Biochemist: The target is an ABM domain-containing protein: MIIIEGTVRVPPERIEAARPAMETMIRASRAEDGCLDYAYSLDVLDPGLVRVTERWESREALKAHFDTPHMAAWRAEFAGLGITDRSLRLYESEPEPI

The starting nanobody, numbered sequentially rather than by an antibody scheme, is: EVQLVESGGGLVQPGGSLTLSCAASGSISSILVAAWYRQAPGKKRELVAGIFSSGRTYYADSVKGRFTISRDNAKNSVYLQMNSLRAEDTAVYYCAVILNKPKSKFHWGQGTLVTVSS

In silico complex, binder last:
Amino acid sequence: MIIIEGTVRVPPERIEAARPAMETMIRASRAEDGCLDYAYSLDVLDPGLVRVTERWESREALKAHFDTPHMAAWRAEFAGLGITDRSLRLYESEPEPI
Amino acid sequence: EVQLVESGGGLVQPGGSLTLSCAASGSISSILVAAWYRQAPGKKRELVAGIFSSGRTYYADSVKGRFTISRDNAKNSVYLQMNSLRAEDTAVYYCAVILNKPKSKFHWGQGTLVTVSS
Repeated sequence: MIIIEGTVRVPPERIEAARPAMETMIRASRAEDGCLDYAYSLDVLDPGLVRVTERWESREALKAHFDTPHMAAWRAEFAGLGITDRSLRLYESEPEPI
Repeated sequence: EVQLVESGGGLVQPGGSLTLSCAASGSISSILVAAWYRQAPGKKRELVAGIFSSGRTYYADSVKGRFTISRDNAKNSVYLQMNSLRAEDTAVYYCAVILNKPKSKFHWGQGTLVTVSS
């Protein structure tokens, strides 16, 4: 299983303007074959910090995700929404129940 | 069950125009994302244009300024206006959509052939 996690920064005053684009990206990504989870979360202590969590069945599924129309549209939003400091990491691991 | 009905392909001379249509039927959900892909002989399928529920559009560099994607929400339909067609635009064009509902998948049309030849 492939796990993507990290953060991006969105100016706090632009979060509501970014919401429709984020919702479209999340819903479209969740509809992809091999997407197990896709979420953006606001940090309760840091109003400009958006946490990203993704889970993919395979690297092939993740590679296909980069070629989607919603990915292209999302990347085009970055300058206009002030999205900066994108810091994401990839882990390959299997979940263990707790 | 969602079905996509594509139309508008055919033979056209260089510099000509065609309009492709894609109608989604069998669903009450609106279109979240719609896109046109194409596959030329011996090539990989490539993204040509996309349109989102927000109205935002995307175009591949090879078609910018020549192709226009649009949608008609009342008809659940997506269109690709292709102008100034070139031989390199010859391909099978595929409509793909994601519906605005949880657990939606990409739905693909069967493709429509566009041939640009003198």

Where does it sit?

Structural biologist: Against target helices. The binder's Val33, Ala35, Leu47 and Phe52 gather around target Pro69, its Phe106 meets target His70, and its Arg56 pairs with target Glu77. Every structure and binding effect here is computed, not measured.

Biochemist: What about mutating the binder's Phe52 to Ile, Ile98 to Phe and Lys105 to Phe?

Structural biologist: Predicted affinity falls. Phe52 in CDR2 originally covers target Thr24, Pro69, His70 and Ala73, while in CDR3 Ile98 meets target Ala28 and Ala31 and Lys105 hardly engages. The candidate cannot be placed reliably, so the cause is unclear.

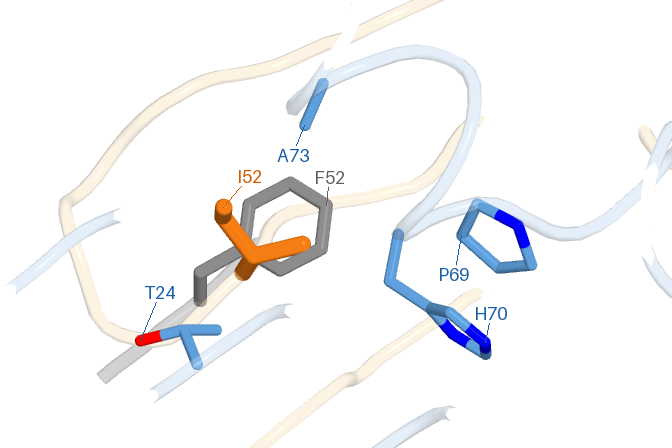
Phe52 to Ile beside target Thr24, Pro69, His70 and Ala73, with the old side chain gray, the new orange and target residues blue. Here and below, any dashes link polar atoms that lie close in one sampled model; the text goes by what most predictions agree on, which may be fewer bonds.

Biochemist: And Leu32 to Asn with Arg56 to Asn?

Structural biologist: That is predicted to bind worse. Its pose is uncertain, but it plausibly sacrifices CDR1 Leu32's packing against target Arg27 and Ala28, and CDR2 Arg56's salt bridge.

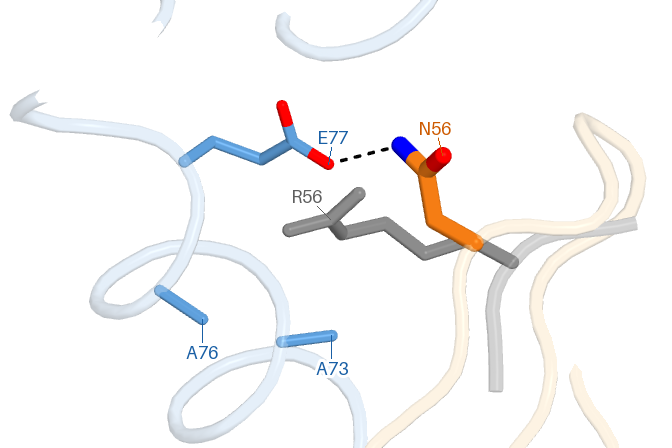
Arg56 to Asn near target Ala73, Ala76 and Glu77.

Biochemist: Gly50 to Ala with Phe106 to Tyr?

Structural biologist: Predicted affinity rises sharply, making this the best design so far. Tyr106 in CDR3 keeps the packing against target His70, hydrogen bonds to it and reaches target Thr68 and Pro69. Gly50 in CDR2 only grazes that proline, and Ala50 has no consistent contact. Elsewhere some packing is lost, but binder Tyr37 gains target Pro69 and binder Ser54 hydrogen bonds to target Thr24. Neither mutation can take sole credit.

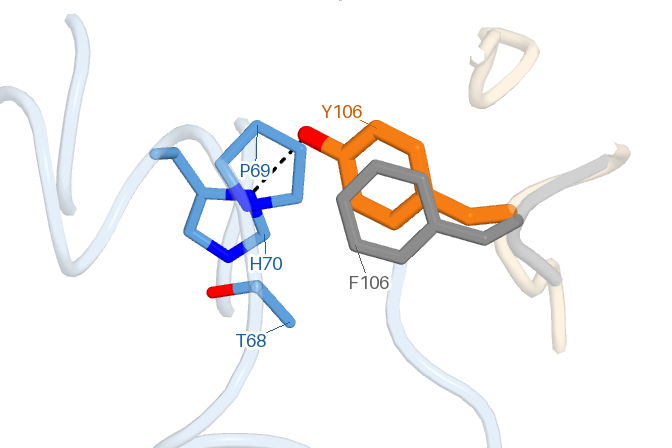
Phe106 to Tyr by target Thr68, Pro69 and His70, with the old binder superimposed on the new pose.

Biochemist: Building on that, Ile98 to Leu?

Structural biologist: It is predicted to strengthen binding, and carries forward. Ile98 now only brushes target Glu32, whereas leucine rests against target Ala28. Moving the side chain's branch outward may improve the fit.

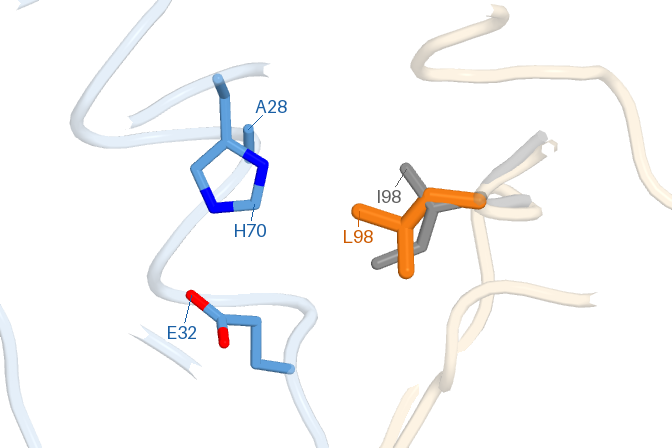
Ile98 to Leu among target Ala28, Glu32 and His70.

Biochemist: How about Leu32 to Tyr, Phe52 to Thr and Ser104 to Arg?

Structural biologist: The modelled interaction gets much weaker, with no dependable pose. Beforehand, Leu32 is marginal, Phe52 lies against target Thr24, His70 and Ala73, and CDR3 Ser104 makes backbone hydrogen bonds with target Ala31 and Asp33. Losing the ring at 52 is one possible cause.

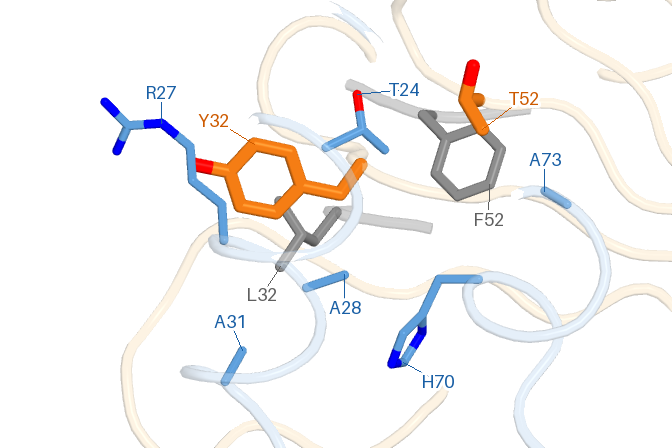
Phe52 to Thr and Leu32 to Tyr with target Thr24, Arg27, Ala28, Ala31, His70 and Ala73.

Biochemist: Ser54 to Arg with Arg56 to Ile?

Structural biologist: Predicted affinity falls steeply. Position 54 trades its hydrogen bond to target Thr24 for a salt bridge to target Glu23. Ile56 keeps target Pro20 but loses Ala21, Thr24 and the Glu77 salt bridge. Apparently the new charge pair cannot make up for those losses.

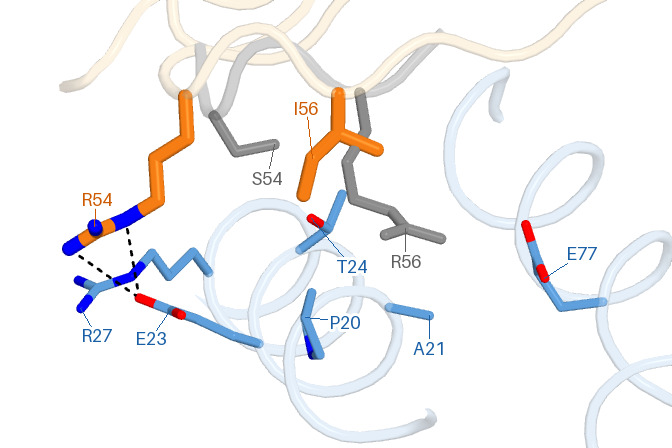
Arg56 to Ile and Ser54 to Arg with target Pro20, Ala21, Glu23, Thr24, Arg27 and Glu77.

Biochemist: What does Phe52 to Glu do alone?

Structural biologist: It is predicted to weaken binding greatly. Glutamate keeps target Thr24 but loses His70 and Ala73, and binder Ser54's hydrogen bond disappears. A carboxylate probably suits this largely nonpolar patch poorly.

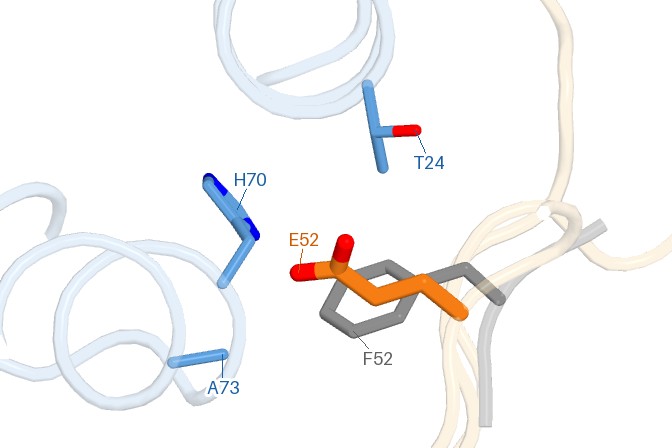
Phe52 to Glu facing target Thr24, His70 and Ala73.

Biochemist: Leu98 to Asp, Pro102 to Leu and Ser104 to Phe?

Structural biologist: This candidate is predicted to bind far worse. It puts charge where leucine meets target Ala28, removes a proline that may brace CDR3, and adds bulk where the backbones pair. Without a trustworthy pose, these remain possible reasons only.

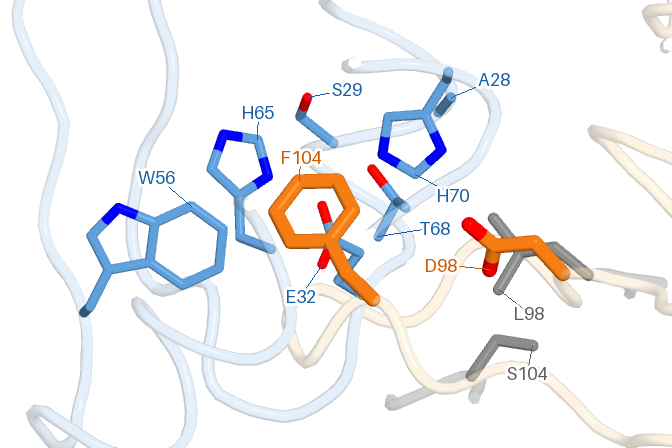
Ser104 to Phe and Leu98 to Asp, overlaid on the earlier design's pose, with target Ala28, Ser29, Glu32, Trp56, His65, Thr68 and His70.

Biochemist: And Phe52 to Met, Tyr58 to Trp and Lys105 to Val?

Structural biologist: The modelled interaction weakens a great deal. Methionine keeps phenylalanine's partners, and Trp58 in CDR2 exchanges target Ala76 for Ala72. Valine gives up the salt bridge Lys105 now makes with target Asp33. That could matter, but the effects are not separable.

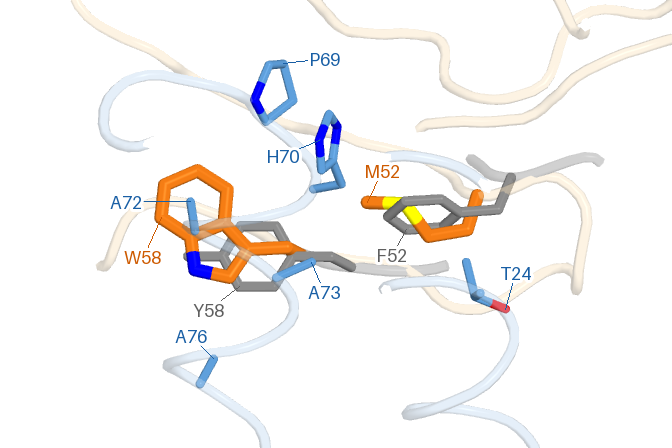
Phe52 to Met and Tyr58 to Trp with target Thr24, Pro69, His70, Ala72, Ala73 and Ala76.

Biochemist: Ser104 to Glu?

Structural biologist: Predicted affinity is about unchanged, so serine stays. Both residues hydrogen bond to target Ala31 and Asp33 backbone to backbone, which probably explains the tolerance.

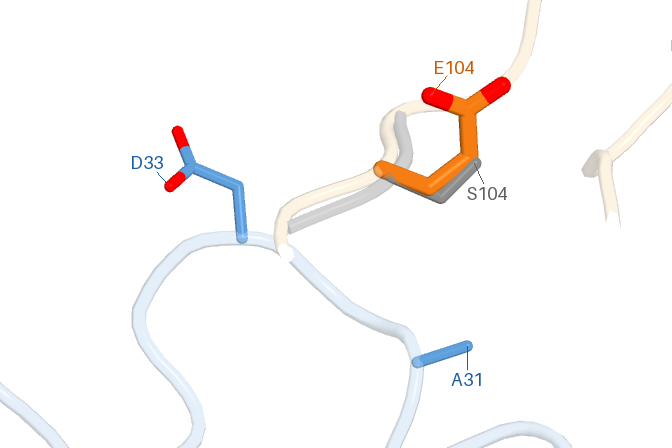
Ser104 to Glu alongside target Ala31 and Asp33.

Biochemist: What about Lys103 to Arg, Ser104 to Gly and Tyr106 to Phe?

Structural biologist: That is predicted to bind better and becomes the best design so far. Arg103 exchanges lysine's backbone hydrogen bond to target Ala31 for salt bridges with target Asp33 and Glu57. Gly104 preserves the backbone pairing, and Phe106 keeps tyrosine's packing without its hydrogen bond. Binder Val33 and Phe52 gain target Pro69, while Leu98 loses target Ala28. The salt bridges may drive the gain, though no mutation is isolated.

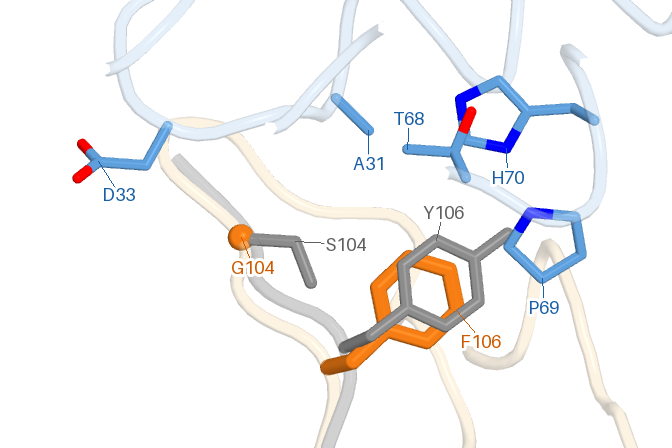
Tyr106 to Phe and Ser104 to Gly with target Ala31, Asp33, Thr68, Pro69 and His70.

Biochemist: From there, Tyr58 to Asp with Phe106 to Tyr?

Structural biologist: Predicted affinity drops sharply. Tyr58 spans target Ala72, Ala73 and Ala76, while aspartate reaches only Ala73. Tyr106 restores its hydrogen bond to target His70, so I suspect the short, charged side chain against those alanines.

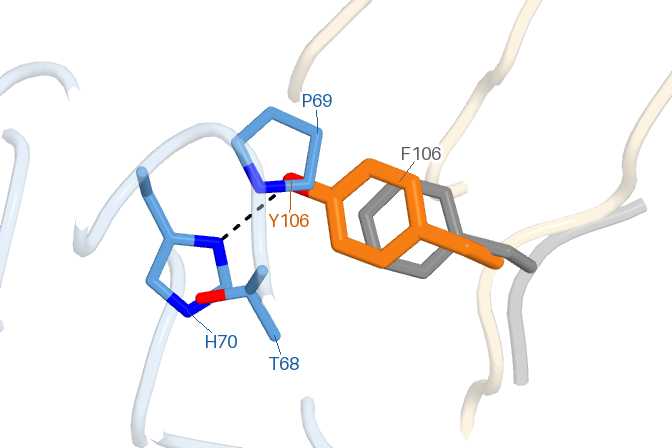
Phe106 to Tyr against target Thr68, Pro69 and His70.

Biochemist: Tyr58 to Trp with Gly104 to Asn?

Structural biologist: The pair is predicted to weaken binding. Asn104 retains the backbone bonds, but tryptophan again misses target Ala76. Tyrosine may fit this helix better, although both tryptophan candidates carry other mutations.

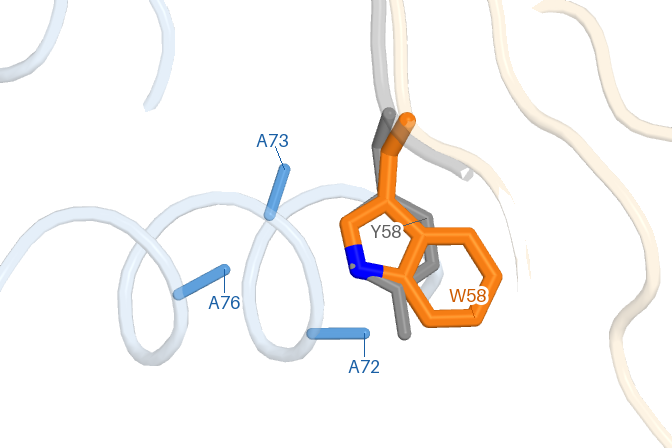
Tyr58 to Trp over target Ala72, Ala73 and Ala76.

Biochemist: And Arg56 to Ser with Gly104 to Ser?

Structural biologist: The modelled interaction gets weaker. Ser104 keeps the backbone bonds and adds packing against target Ala31. Ser56 loses target Pro20, Ala21 and Glu77 and merely skims Thr24, which also loses its hydrogen bond from binder Ser54.

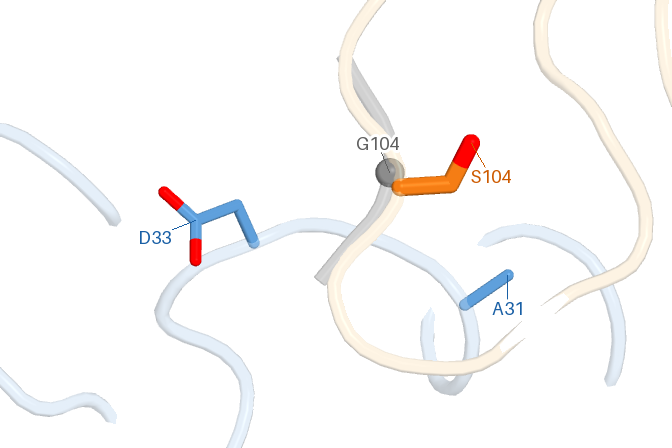
Gly104 to Ser next to target Ala31 and Asp33.

Biochemist: Val33 to Tyr, Arg56 to Thr and Arg103 to Ser?

Structural biologist: This is predicted to bind much worse. No reliable arrangement emerges, but removing both arginines' salt bridges and enlarging the CDR1 valine beside target Pro69 could each contribute.

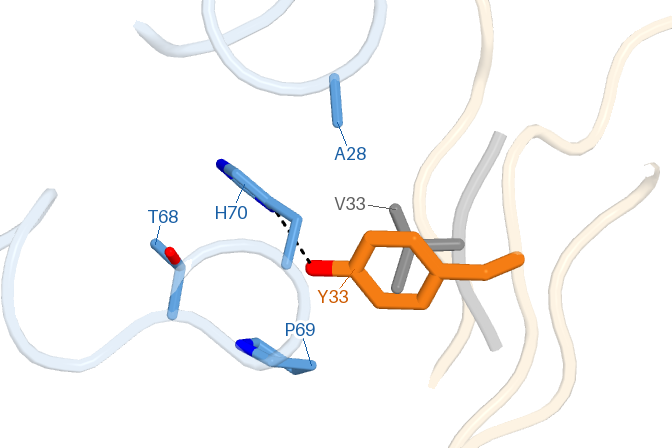
Val33 to Tyr near target Ala28, Thr68, Pro69 and His70.

Biochemist: How about Arg56 to Tyr with Leu99 to Tyr?

Structural biologist: Predicted affinity falls a long way. Tyr56 reaches target Glu77 with a hydrogen bond instead of a salt bridge, and loses target Pro20 and Ala21. Either residue at CDR3 position 99 scarcely meets target Ala31, so the contacts point toward position 56.

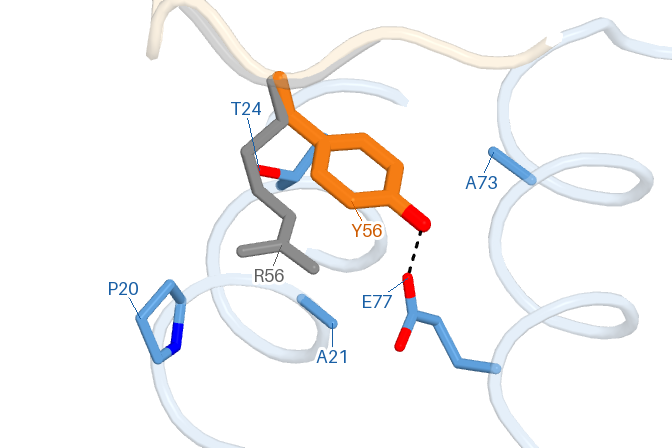
Arg56 to Tyr with target Pro20, Ala21, Thr24, Ala73 and Glu77.

Biochemist: Arg56 to Ser by itself?

Structural biologist: It is predicted to weaken binding. Arginine's packing and salt bridge vanish again, along with binder Ser54's hydrogen bond. This suggests arginine's reach and charge matter, and could account for the earlier double-serine result.

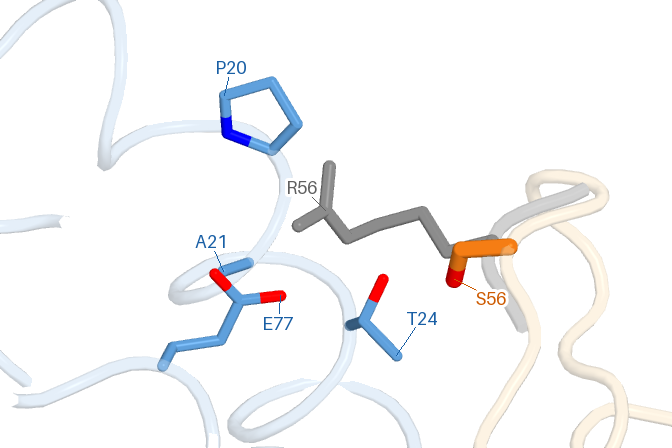
Arg56 to Ser amid target Pro20, Ala21, Thr24 and Glu77.

Biochemist: Val33 to Tyr with Ala35 to Met?

Structural biologist: The modelled interaction becomes far weaker. Both positions still touch target Pro69, and Tyr33 adds hydrogen bonding to target His70. However, the binder shifts, separating its Tyr37 from target Pro69 and its Ser54 from target Thr24. The added bulk probably unseats it.

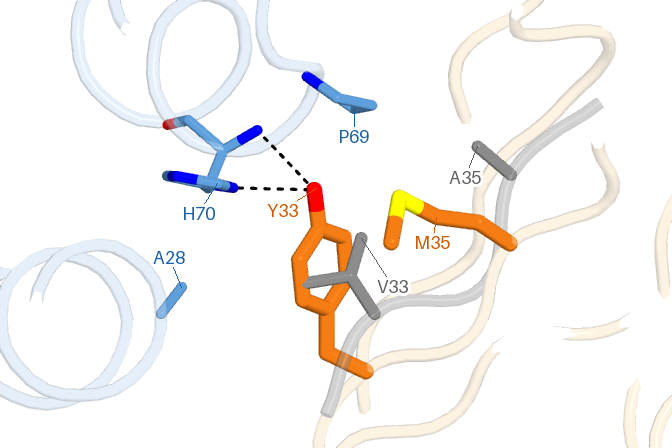
Val33 to Tyr and Ala35 to Met around target Ala28, Pro69 and His70.

Biochemist: Which design comes out best overall?

Structural biologist: The one carrying Gly50 to Ala, Ile98 to Leu, Lys103 to Arg and Ser104 to Gly. It has a confidently modelled interface and is predicted to bind far better than the start: EVQLVESGGGLVQPGGSLTLSCAASGSISSILVAAWYRQAPGKKRELVAAIFSSGRTYYADSVKGRFTISRDNAKNSVYLQMNSLRAEDTAVYYCAVLLNKPRGKFHWGQGTLVTVSS

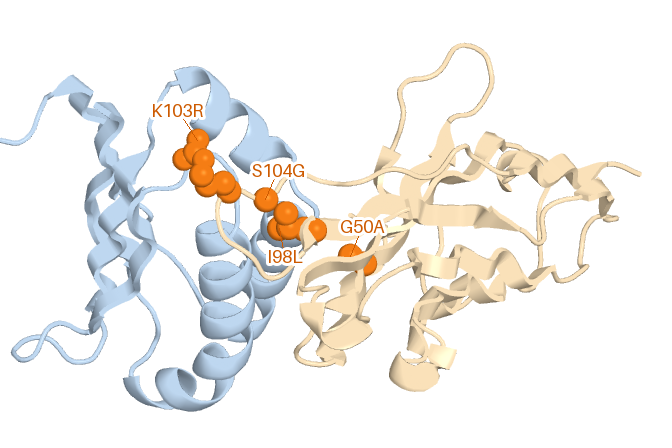
The whole final complex, target pale blue and binder pale orange, with side chains that differ from the start as orange spheres.

Biochemist: So what does this target want from a binder?

Structural biologist: The predictions favor aromatic rings against its helices: Phe52 on target Thr24, Pro69, His70 and Ala73, Tyr58 along target Ala72, Ala73 and Ala76, and Phe or Tyr at 106 beside target Thr68 through His70. Compact Val33 and Ala35 join framework Tyr37 and Leu47 around target Pro69. Leucine is preferred to isoleucine at binder position 98, though its contact does not persist.

Around that core, they favor long, positive side chains: Arg56 for target Glu77, Arg103 for target Asp33 and Glu57, and Lys105 for target Asp33. Binder Ser54 supplies a hydroxyl to target Thr24, while position 104 works through its backbone and accepts several side chains. They argue against acidic replacements for the rings at 52 and 58, removing the salt bridges, and crowding target Pro69, even when the added bulk makes new contacts.